The starting design was a 71-residue minibinder aimed at a DUF922 domain-containing protein from Dokdonia.

Target sequence, possibly a single domain: MLRLVYILCSVALMATADAPERFAWSETRALQWSDFKGSPGTLDGWAASSSTGMSQGYASNGQGFLDKNSITVTAHFYPEYSWVRHKEKTKHLLAHEQTHFDITEVYARKLQARIAAYNFTENGLEEIKAIYQEVEQERIATQKLFDKESNHSIDHMKEVQWELRVARWLDGNFEE

Starting binder: MKKFLLGFFDSFGGTYELDVKTDNEEAEKFIDEFIALFKKDGDITRKDLYKVKDTLADYVDSEDLKITFKN

A model of the two together, with the target as the first chain:
């Protein structure tokens, strides 16, 4: 009796819990401070934080093998996991956070290109996850490098250099 | 019987997979139409996955139709 009730409650919570709000990267939808709906966590001293990530979809064919042509990748922003301190809302800081989101889009495109070039085997479902993890680690490293070189938006010269670099990457000059 | 898997995962939400085993032609048609929409748009939510499962429940027995979560 108690085990059954506990299991039912747990399943019901997972089945009906809302996924966090998110929206896709778009050339025509720039971030706004109204998109930052979260509260600061334990990151004392930070003015803002954006939460972005790559979302991947995939399907098998009717024989249970990965359908390479079903694979999609989308760069998303997560408003509920992103925050800004009230007095820190500036255009410069918003551009910094937009650059974080743009970097996620760059890596979503890199992931798409690697998938397109990959020759999947009968283990394609495991292989697609491994490719995602590799590109995700590269994305994280680039995001950290951006913050380190720009001194978390404080170095305006480095900030502009990164904005131009990422813009060139989005235009297809990723090797630079 | 044919096997279908529809999977989604991201940096924050983990992996959701819908497993379907069926030889029902209406179920297969619905799955193919959903995959075609999925290839076009790509932004499928957890709610959409549960809606697909609920729709397929009219054609596919519960033991051949399940959603799993992988962290």
């Amino acid at each position: 009796m108690l085990r059954l009730v506990y299991i039912l409650c747990s399943v019901a919570l997972m089945a009906t819990a809302d996924a966090p709000e998110r929206f896709a990267w778009s050339e025509t939808r720039a971030l706004q401070w109204s998109d930052f709906k979260g509260s600061p966590g334990t990151l004392d001293g930070w003015a803002a934080s954006s939460s972005t990530g790559m979302s991947q979809g995939y399907a098998s064919n009717g024989q249970g093998f990965l359908d390479k042509n079903s694979i999609t990748v989308t760069a998303h922003f997560y408003p509920e996991y992103s925050w800004v301190r009230h007095k820190e809302k500036t255009k410069h800081l918003l551009a910094h956070e937009q650059t974080h989101f743009d970097i996620t889009e760059v890596y979503a495109r890199k992931l798409q290109a690697r998938i397109a070039a990959y020759n999947f085997t009968e283990n394609g479902l495991e292989e697609i996850k491994a490719i995602y993890q590799e590109v995700e680690q590269e994305r994280i490293a680039t995001q950290k490098l951006f913050d380190k070189e720009s001194n978390h938006s404080i170095d305006h010269m480095k900030e502009v250099q990164w904005e131009l670099r990422v813009a060139r990457w989005l235009d297809g000059n990723f090797e630079e | 019987m044919k096997k279908f898997l529809l999977g989604f995962f991201d940096s924050f939400g983990g992996t959701y997979e819908l497993d379907v085993k069926t030889d029902n032609e209406e179920a297969e048609k619905f799955i193919d139409e959903f995959i075609a929409l999925f290839k076009k748009d790509g932004d499928i939510t957890r709610k959409d996955l549960y809606k697909v499962k609920d729709t397929l429940a009219d054609y596919v027995d519960s033991e051949d139709l399940k959603i799993t979560f992988k962290n």

The binder's first strand lay alongside a target strand, with binder L5, G7 and F9 making backbone hydrogen bonds to target S60, Y58 and Q56. The following loop set binder F12 against target S51, T52, Y78 and Y81, while the second strand, the helices and their connecting loop added further contacts. All structures and binding effects here were computed, and none was measured.

Each mutant was built on and compared with the parent sequence, meaning the best design up to that point.

## Mutant 1: K3F+D43I

K3F+D43I, placed in the parent sequence, shifted predicted binding unfavorably. The mutant could not be positioned reliably, leaving only the old contacts to reason from. Binder K3 had paired with target G62 and G64 through its backbone. Binder D43 had formed a salt bridge to target R22 and a hydrogen bond to H76. Isoleucine can supply neither, a plausible cost, though K3F may also have contributed.

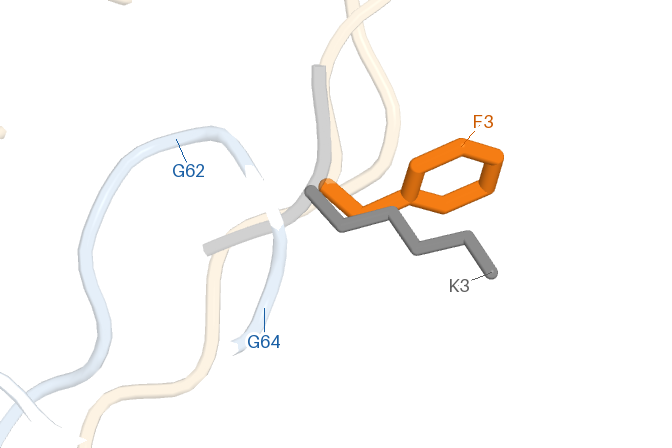
K3F near target G62 and G64, laid onto the earlier pose, with the old side chain gray, the new one orange and target residues blue. In every panel, a dashed line is a polar contact in that particular model; a bond that most other predictions lack is treated as absent in the text.

## Mutant 2: E17L+I44V

With E17L+I44V engineered in, the binder was predicted to be a looser partner, and its placement was uncertain. Leucine could not reproduce binder E17's hydrogen bond to target Y58 or its salt bridge to K129. Binder I44 had reached target R22 through its backbone, which valine shares, so E17L seemed the likelier cause.

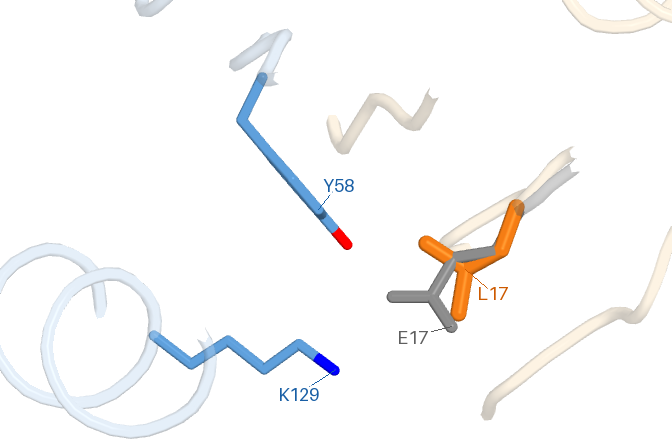
E17L near target Y58 and K129, laid onto the earlier pose.

## Mutant 3: F4M+D10E+E17Q+F38V

The binder with F4M+D10E+E17Q+F38V was a weaker predicted hit than its parent. No dependable complex emerged. Binder D10 had engaged target R22, S55 and Y78, where a longer acid might fit poorly. E17Q removed the charge facing target K129, while F4M and F38V removed rings resting on target G62 and G57/Y58, respectively.

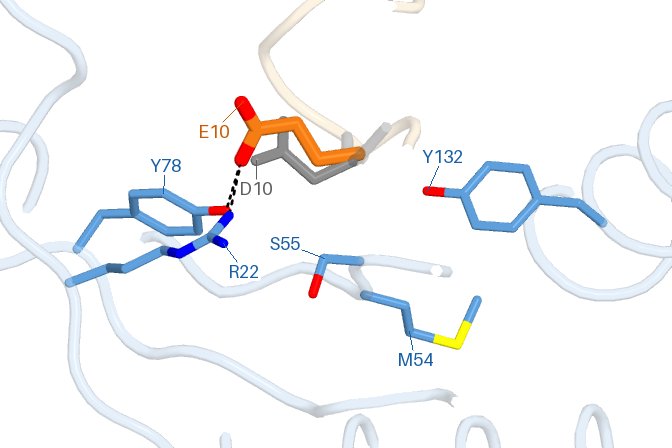
D10E with target R22, M54, S55, Y78 and Y132.

## Mutant 4: L5E

L5E left predicted binding about where it was. Glutamate stopped packing on target Y58 but still touched L125 and kept the backbone hydrogen bonds to S60. This suggested that the position mattered more for strand pairing than for hydrophobicity. The parent sequence was kept.

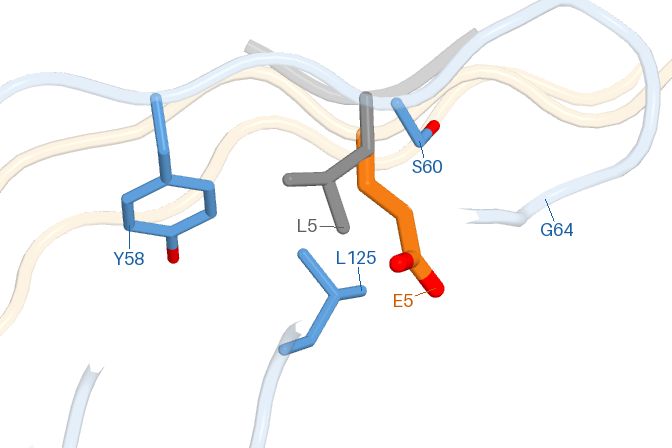
L5E with target Y58, S60, G64 and L125.

## Mutant 5: F12M+K39N

F12M+K39N made the binder a looser partner in the prediction. Methionine still reached target Y78 and Y81 but lost S51 and T52, so a flexible chain apparently covered this site less fully than a flat ring. Binder N39 kept target S70 but lost N69, which may also have mattered.

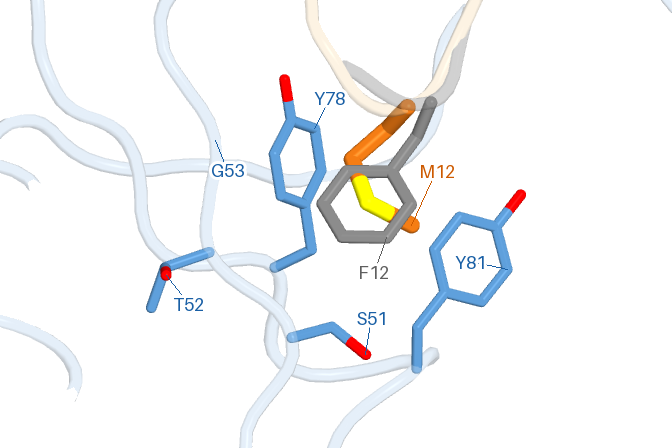
F12M with target S51, T52, G53, Y78 and Y81.

## Mutant 6: L6F+D10N+E17F+F38H

The binder with L6F+D10N+E17F+F38H was a far weaker predicted hit, with no trustworthy pose. D10N and E17F removed the acids paired with target R22 and K129. L6F added bulk beside target A59, and F38H put a more polar ring by G57 and Y58. Lost charge pairing was a reasonable explanation, but it was not tested separately.

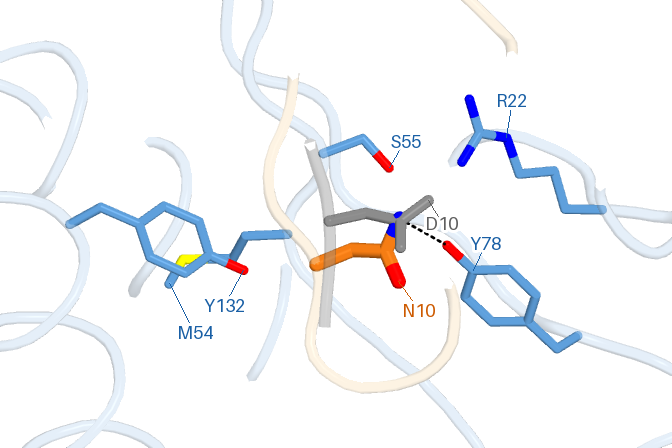
D10N with target R22, M54, S55, Y78 and Y132.

## Mutant 7: F9S+K70E

F9S+K70E shifted predicted binding strongly in the binder's favor. Binder K70 had sat close to target K129, positive against positive, and glutamate turned that into a salt bridge. Binder S9 kept the backbone bond to target Q56 and the contact with Y132, but gave up packing on Q56 and Y58. Charge reversal offered the clearer rationale, although shedding the ring may have helped too. This became the parent sequence.

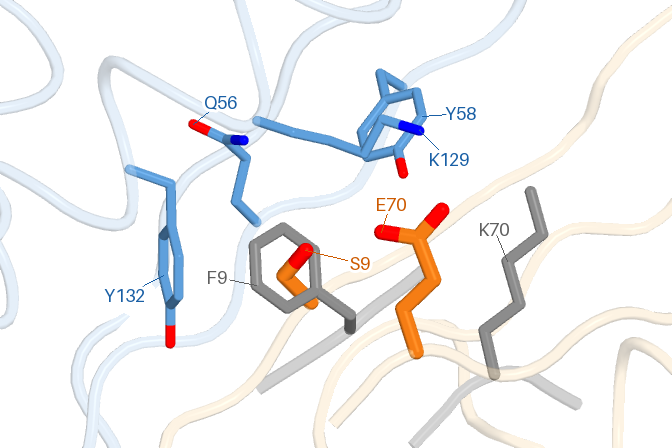
F9S and K70E with target Q56, Y58, K129 and Y132.

## Mutant 8: F4H+L6I+F8A+G13E

With F4H+L6I+F8A+G13E, the binder was predicted to be a tighter partner. Binder H4 lost the packing on target G62, and positions 6 and 8 only grazed the target strand before and after. Binder E13 made faint new contacts around target A19 and P20. Elsewhere, binder D10 and S11 regained hydrogen bonds to target Y78 and Y132. The contacts did not single out a cause, and all four substitutions were carried forward.

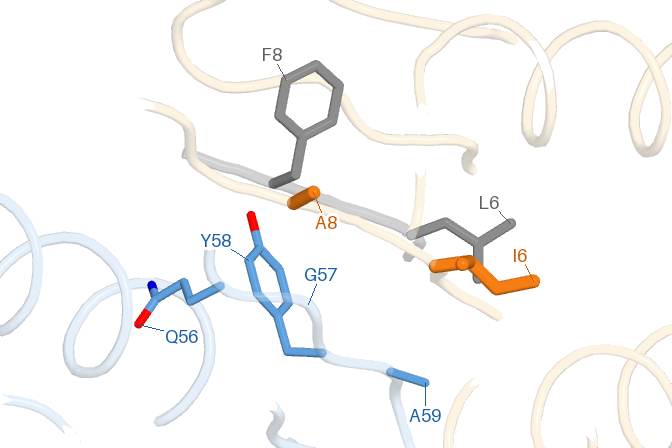
F8A and L6I with target Q56, G57, Y58 and A59.

## Mutant 9: I6G+F12L+I35L+D43E

The binder with I6G+F12L+I35L+D43E was a far weaker predicted hit and could not be placed with confidence. F12L removed the ring lying against target Y78 and Y81, and I6G put a flexible residue into the pairing strand. I35L and D43E reshaped side chains that had met target A59 and R22. Any of these could have contributed.

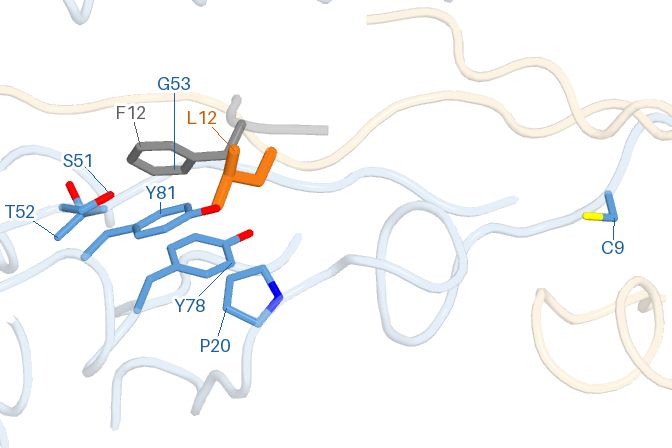
F12L with target C9, P20, S51, T52, G53, Y78 and Y81.

## Mutant 10: S9V

S9V shifted predicted binding favorably. Valine kept serine's backbone bond to target Q56 and its packing on Q56 and Y132, while binder residues 2 to 4 regained contact with target G62. Being beta-branched, valine suits strands and may have steadied the pairing while offering Y132 a more hydrophobic surface. This became the parent sequence.

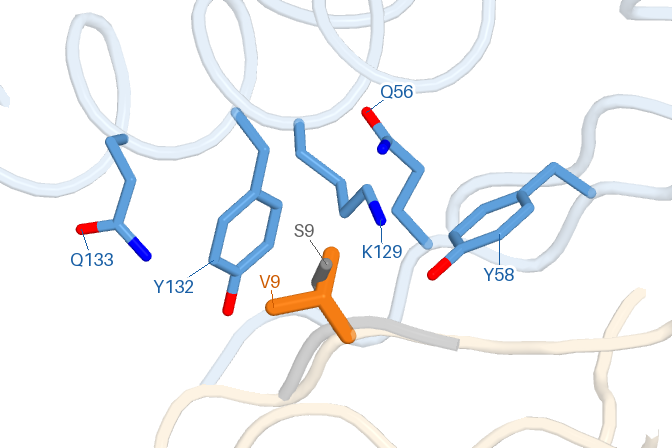
S9V with target Q56, Y58, K129, Y132 and Q133.

## Mutant 11: G7I+V9S+F12P+E17K

G7I+V9S+F12P+E17K made for a much looser predicted partner. The binder shifted, and its positions 7 and 9 lost their backbone bonds to target Y58 and Q56. Binder P12 touched only target G53 and Y78. Binder K17, now matching the charge of target K129, made no lasting contact.

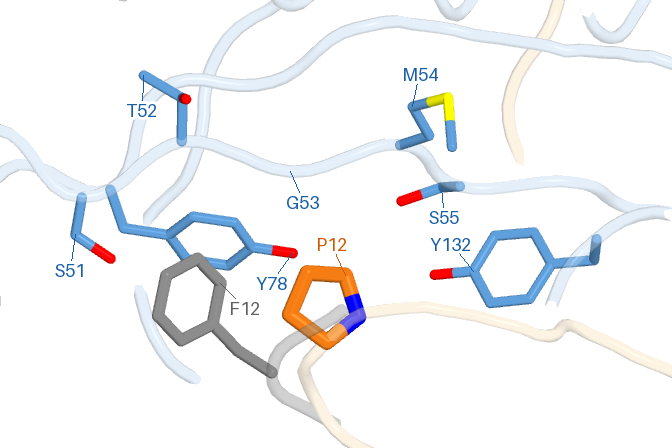
F12P with target S51, T52, G53, M54, S55, Y78 and Y132.

## Mutant 12: F12P

The binder with F12P alone was a far weaker predicted hit than its parent. Proline touched target Y78 and Y81 but not S51 or T52, and the binder's N-terminus lost contact with target G62. As with methionine, the site appeared underfilled, and proline's rigid backbone may also have distorted the loop.

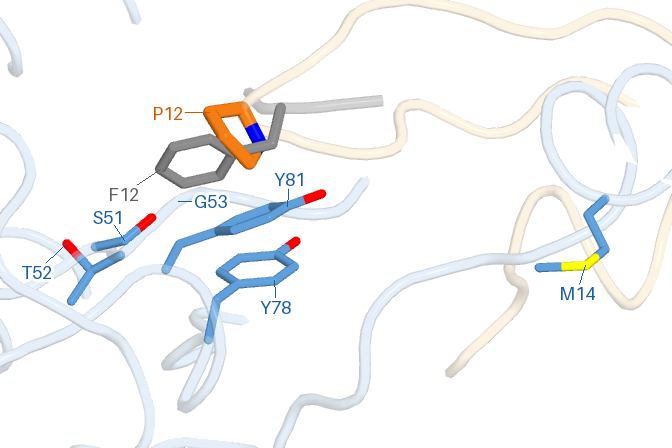
F12P with target M14, S51, T52, G53, Y78 and Y81.

## Mutant 13: F12L+Y16E+E17D+K39R

F12L+Y16E+E17D+K39R shifted predicted binding sharply downward, leaving no reliable pose. Besides removing the ring at binder position 12, it shortened the acid that had reached target Y58 and K129. It also replaced binder Y16 and K39, which had hydrogen-bonded to target R22 and the N69 backbone. Their separate effects could not be resolved.

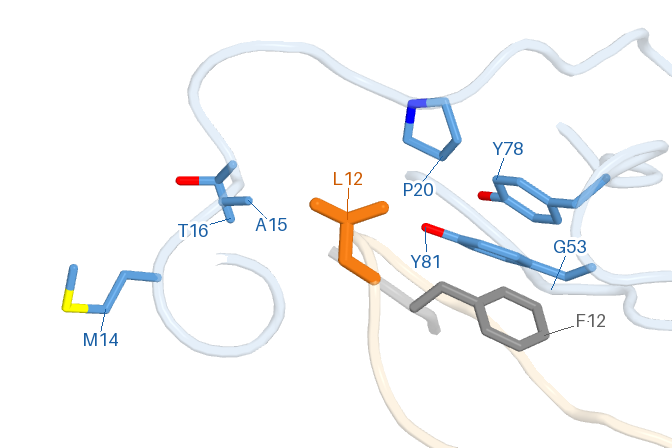
F12L with target M14, A15, T16, P20, G53, Y78 and Y81.

## Mutant 14: G7L+R46T

With G7L+R46T, the binder was predicted to be a much looser partner. Binder L7 packed on target A59 and lost its backbone bond to Y58. The strand slipped by one residue, so binder I6 and A8 now paired with target S60 and Y58. Binder T46 touched target M14 but lacked arginine's hydrogen bond to that backbone and its packing on A19.

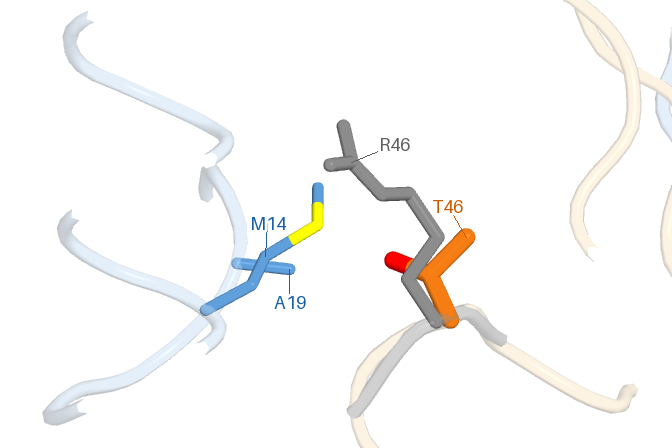
R46T with target M14 and A19, with the old binder laid onto the new pose.

## Mutant 15: G7I

The binder with G7I alone was a far weaker predicted hit. Isoleucine only brushed target Y58 and A59, and binder I6 and A8 again took over the strand pairing. One substitution was thus enough to change the register, probably because the original arrangement left little room for a side chain here.

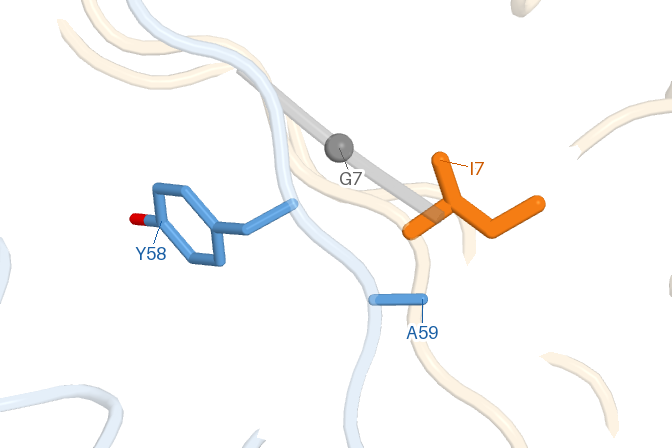
G7I with target Y58 and A59.

## Mutant 16: G7M+E13D+I44F+N71Y

G7M+E13D+I44F+N71Y shifted predicted binding very unfavorably. Binder M7 packed on target Y58 and kept its backbone bond, so bulk here did not always force a slip, although the N-terminal contacts with target G62 were lost. Binder D13 stayed on target P20 but lost the salt bridge E13 had made to R22 in the parent. Binder F44 traded packing on target G57 for a backbone bond to R22, and position 71 remained out of contact. Crowding and the lost charge pair were both plausible causes.

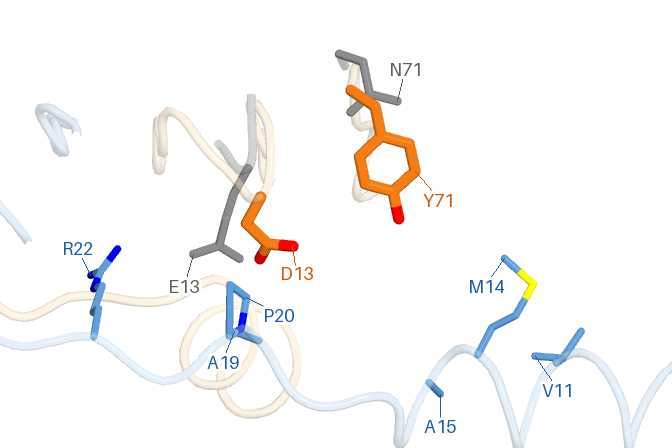
E13D and N71Y with target V11, M14, A15, A19, P20 and R22.

## What this target wants

The best design was mutant 10, carrying F4H+L6I+F8A+F9V+G13E+K70E relative to the start. Its predicted binding was far better, and its interface was modelled with confidence.

Final binder: MKKHLIGAVDSFEGTYELDVKTDNEEAEKFIDEFIALFKKDGDITRKDLYKVKDTLADYVDSEDLKITFEN

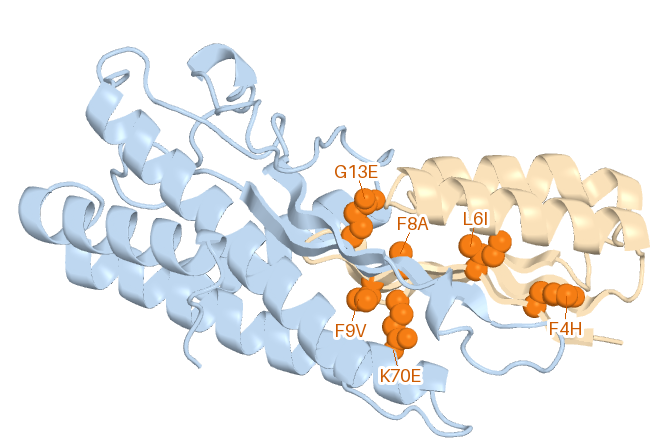
The final complex, with the target pale blue, the binder pale orange and side chains that differ from the start as orange spheres.

The predictions favored a binder strand paired in register with target Q56, Y58 and S60. That meant glycine at binder position 7 and valine rather than serine at 9, whereas position 5 tolerated either leucine or glutamate. In the next loop, they favored phenylalanine at 12 to span target S51, T52, Y78 and Y81. Binder S11 hydrogen-bonded to target M54, Y132, E136 and R139, but was never varied.

They also favored acids facing the target's basic residues: binder D10, E13 and D43 around target R22, and binder E17 by target K129. Binder E70 removed a like charge near K129, though its salt bridge was not among the final contacts. All the evidence on these acids came from combined substitutions, so it was less direct.

The changes to avoid, by these predictions, were bulk at binder position 7, loss of the aromatic ring at 12, positive charge near target K129, and neutralizing or resizing the paired acids.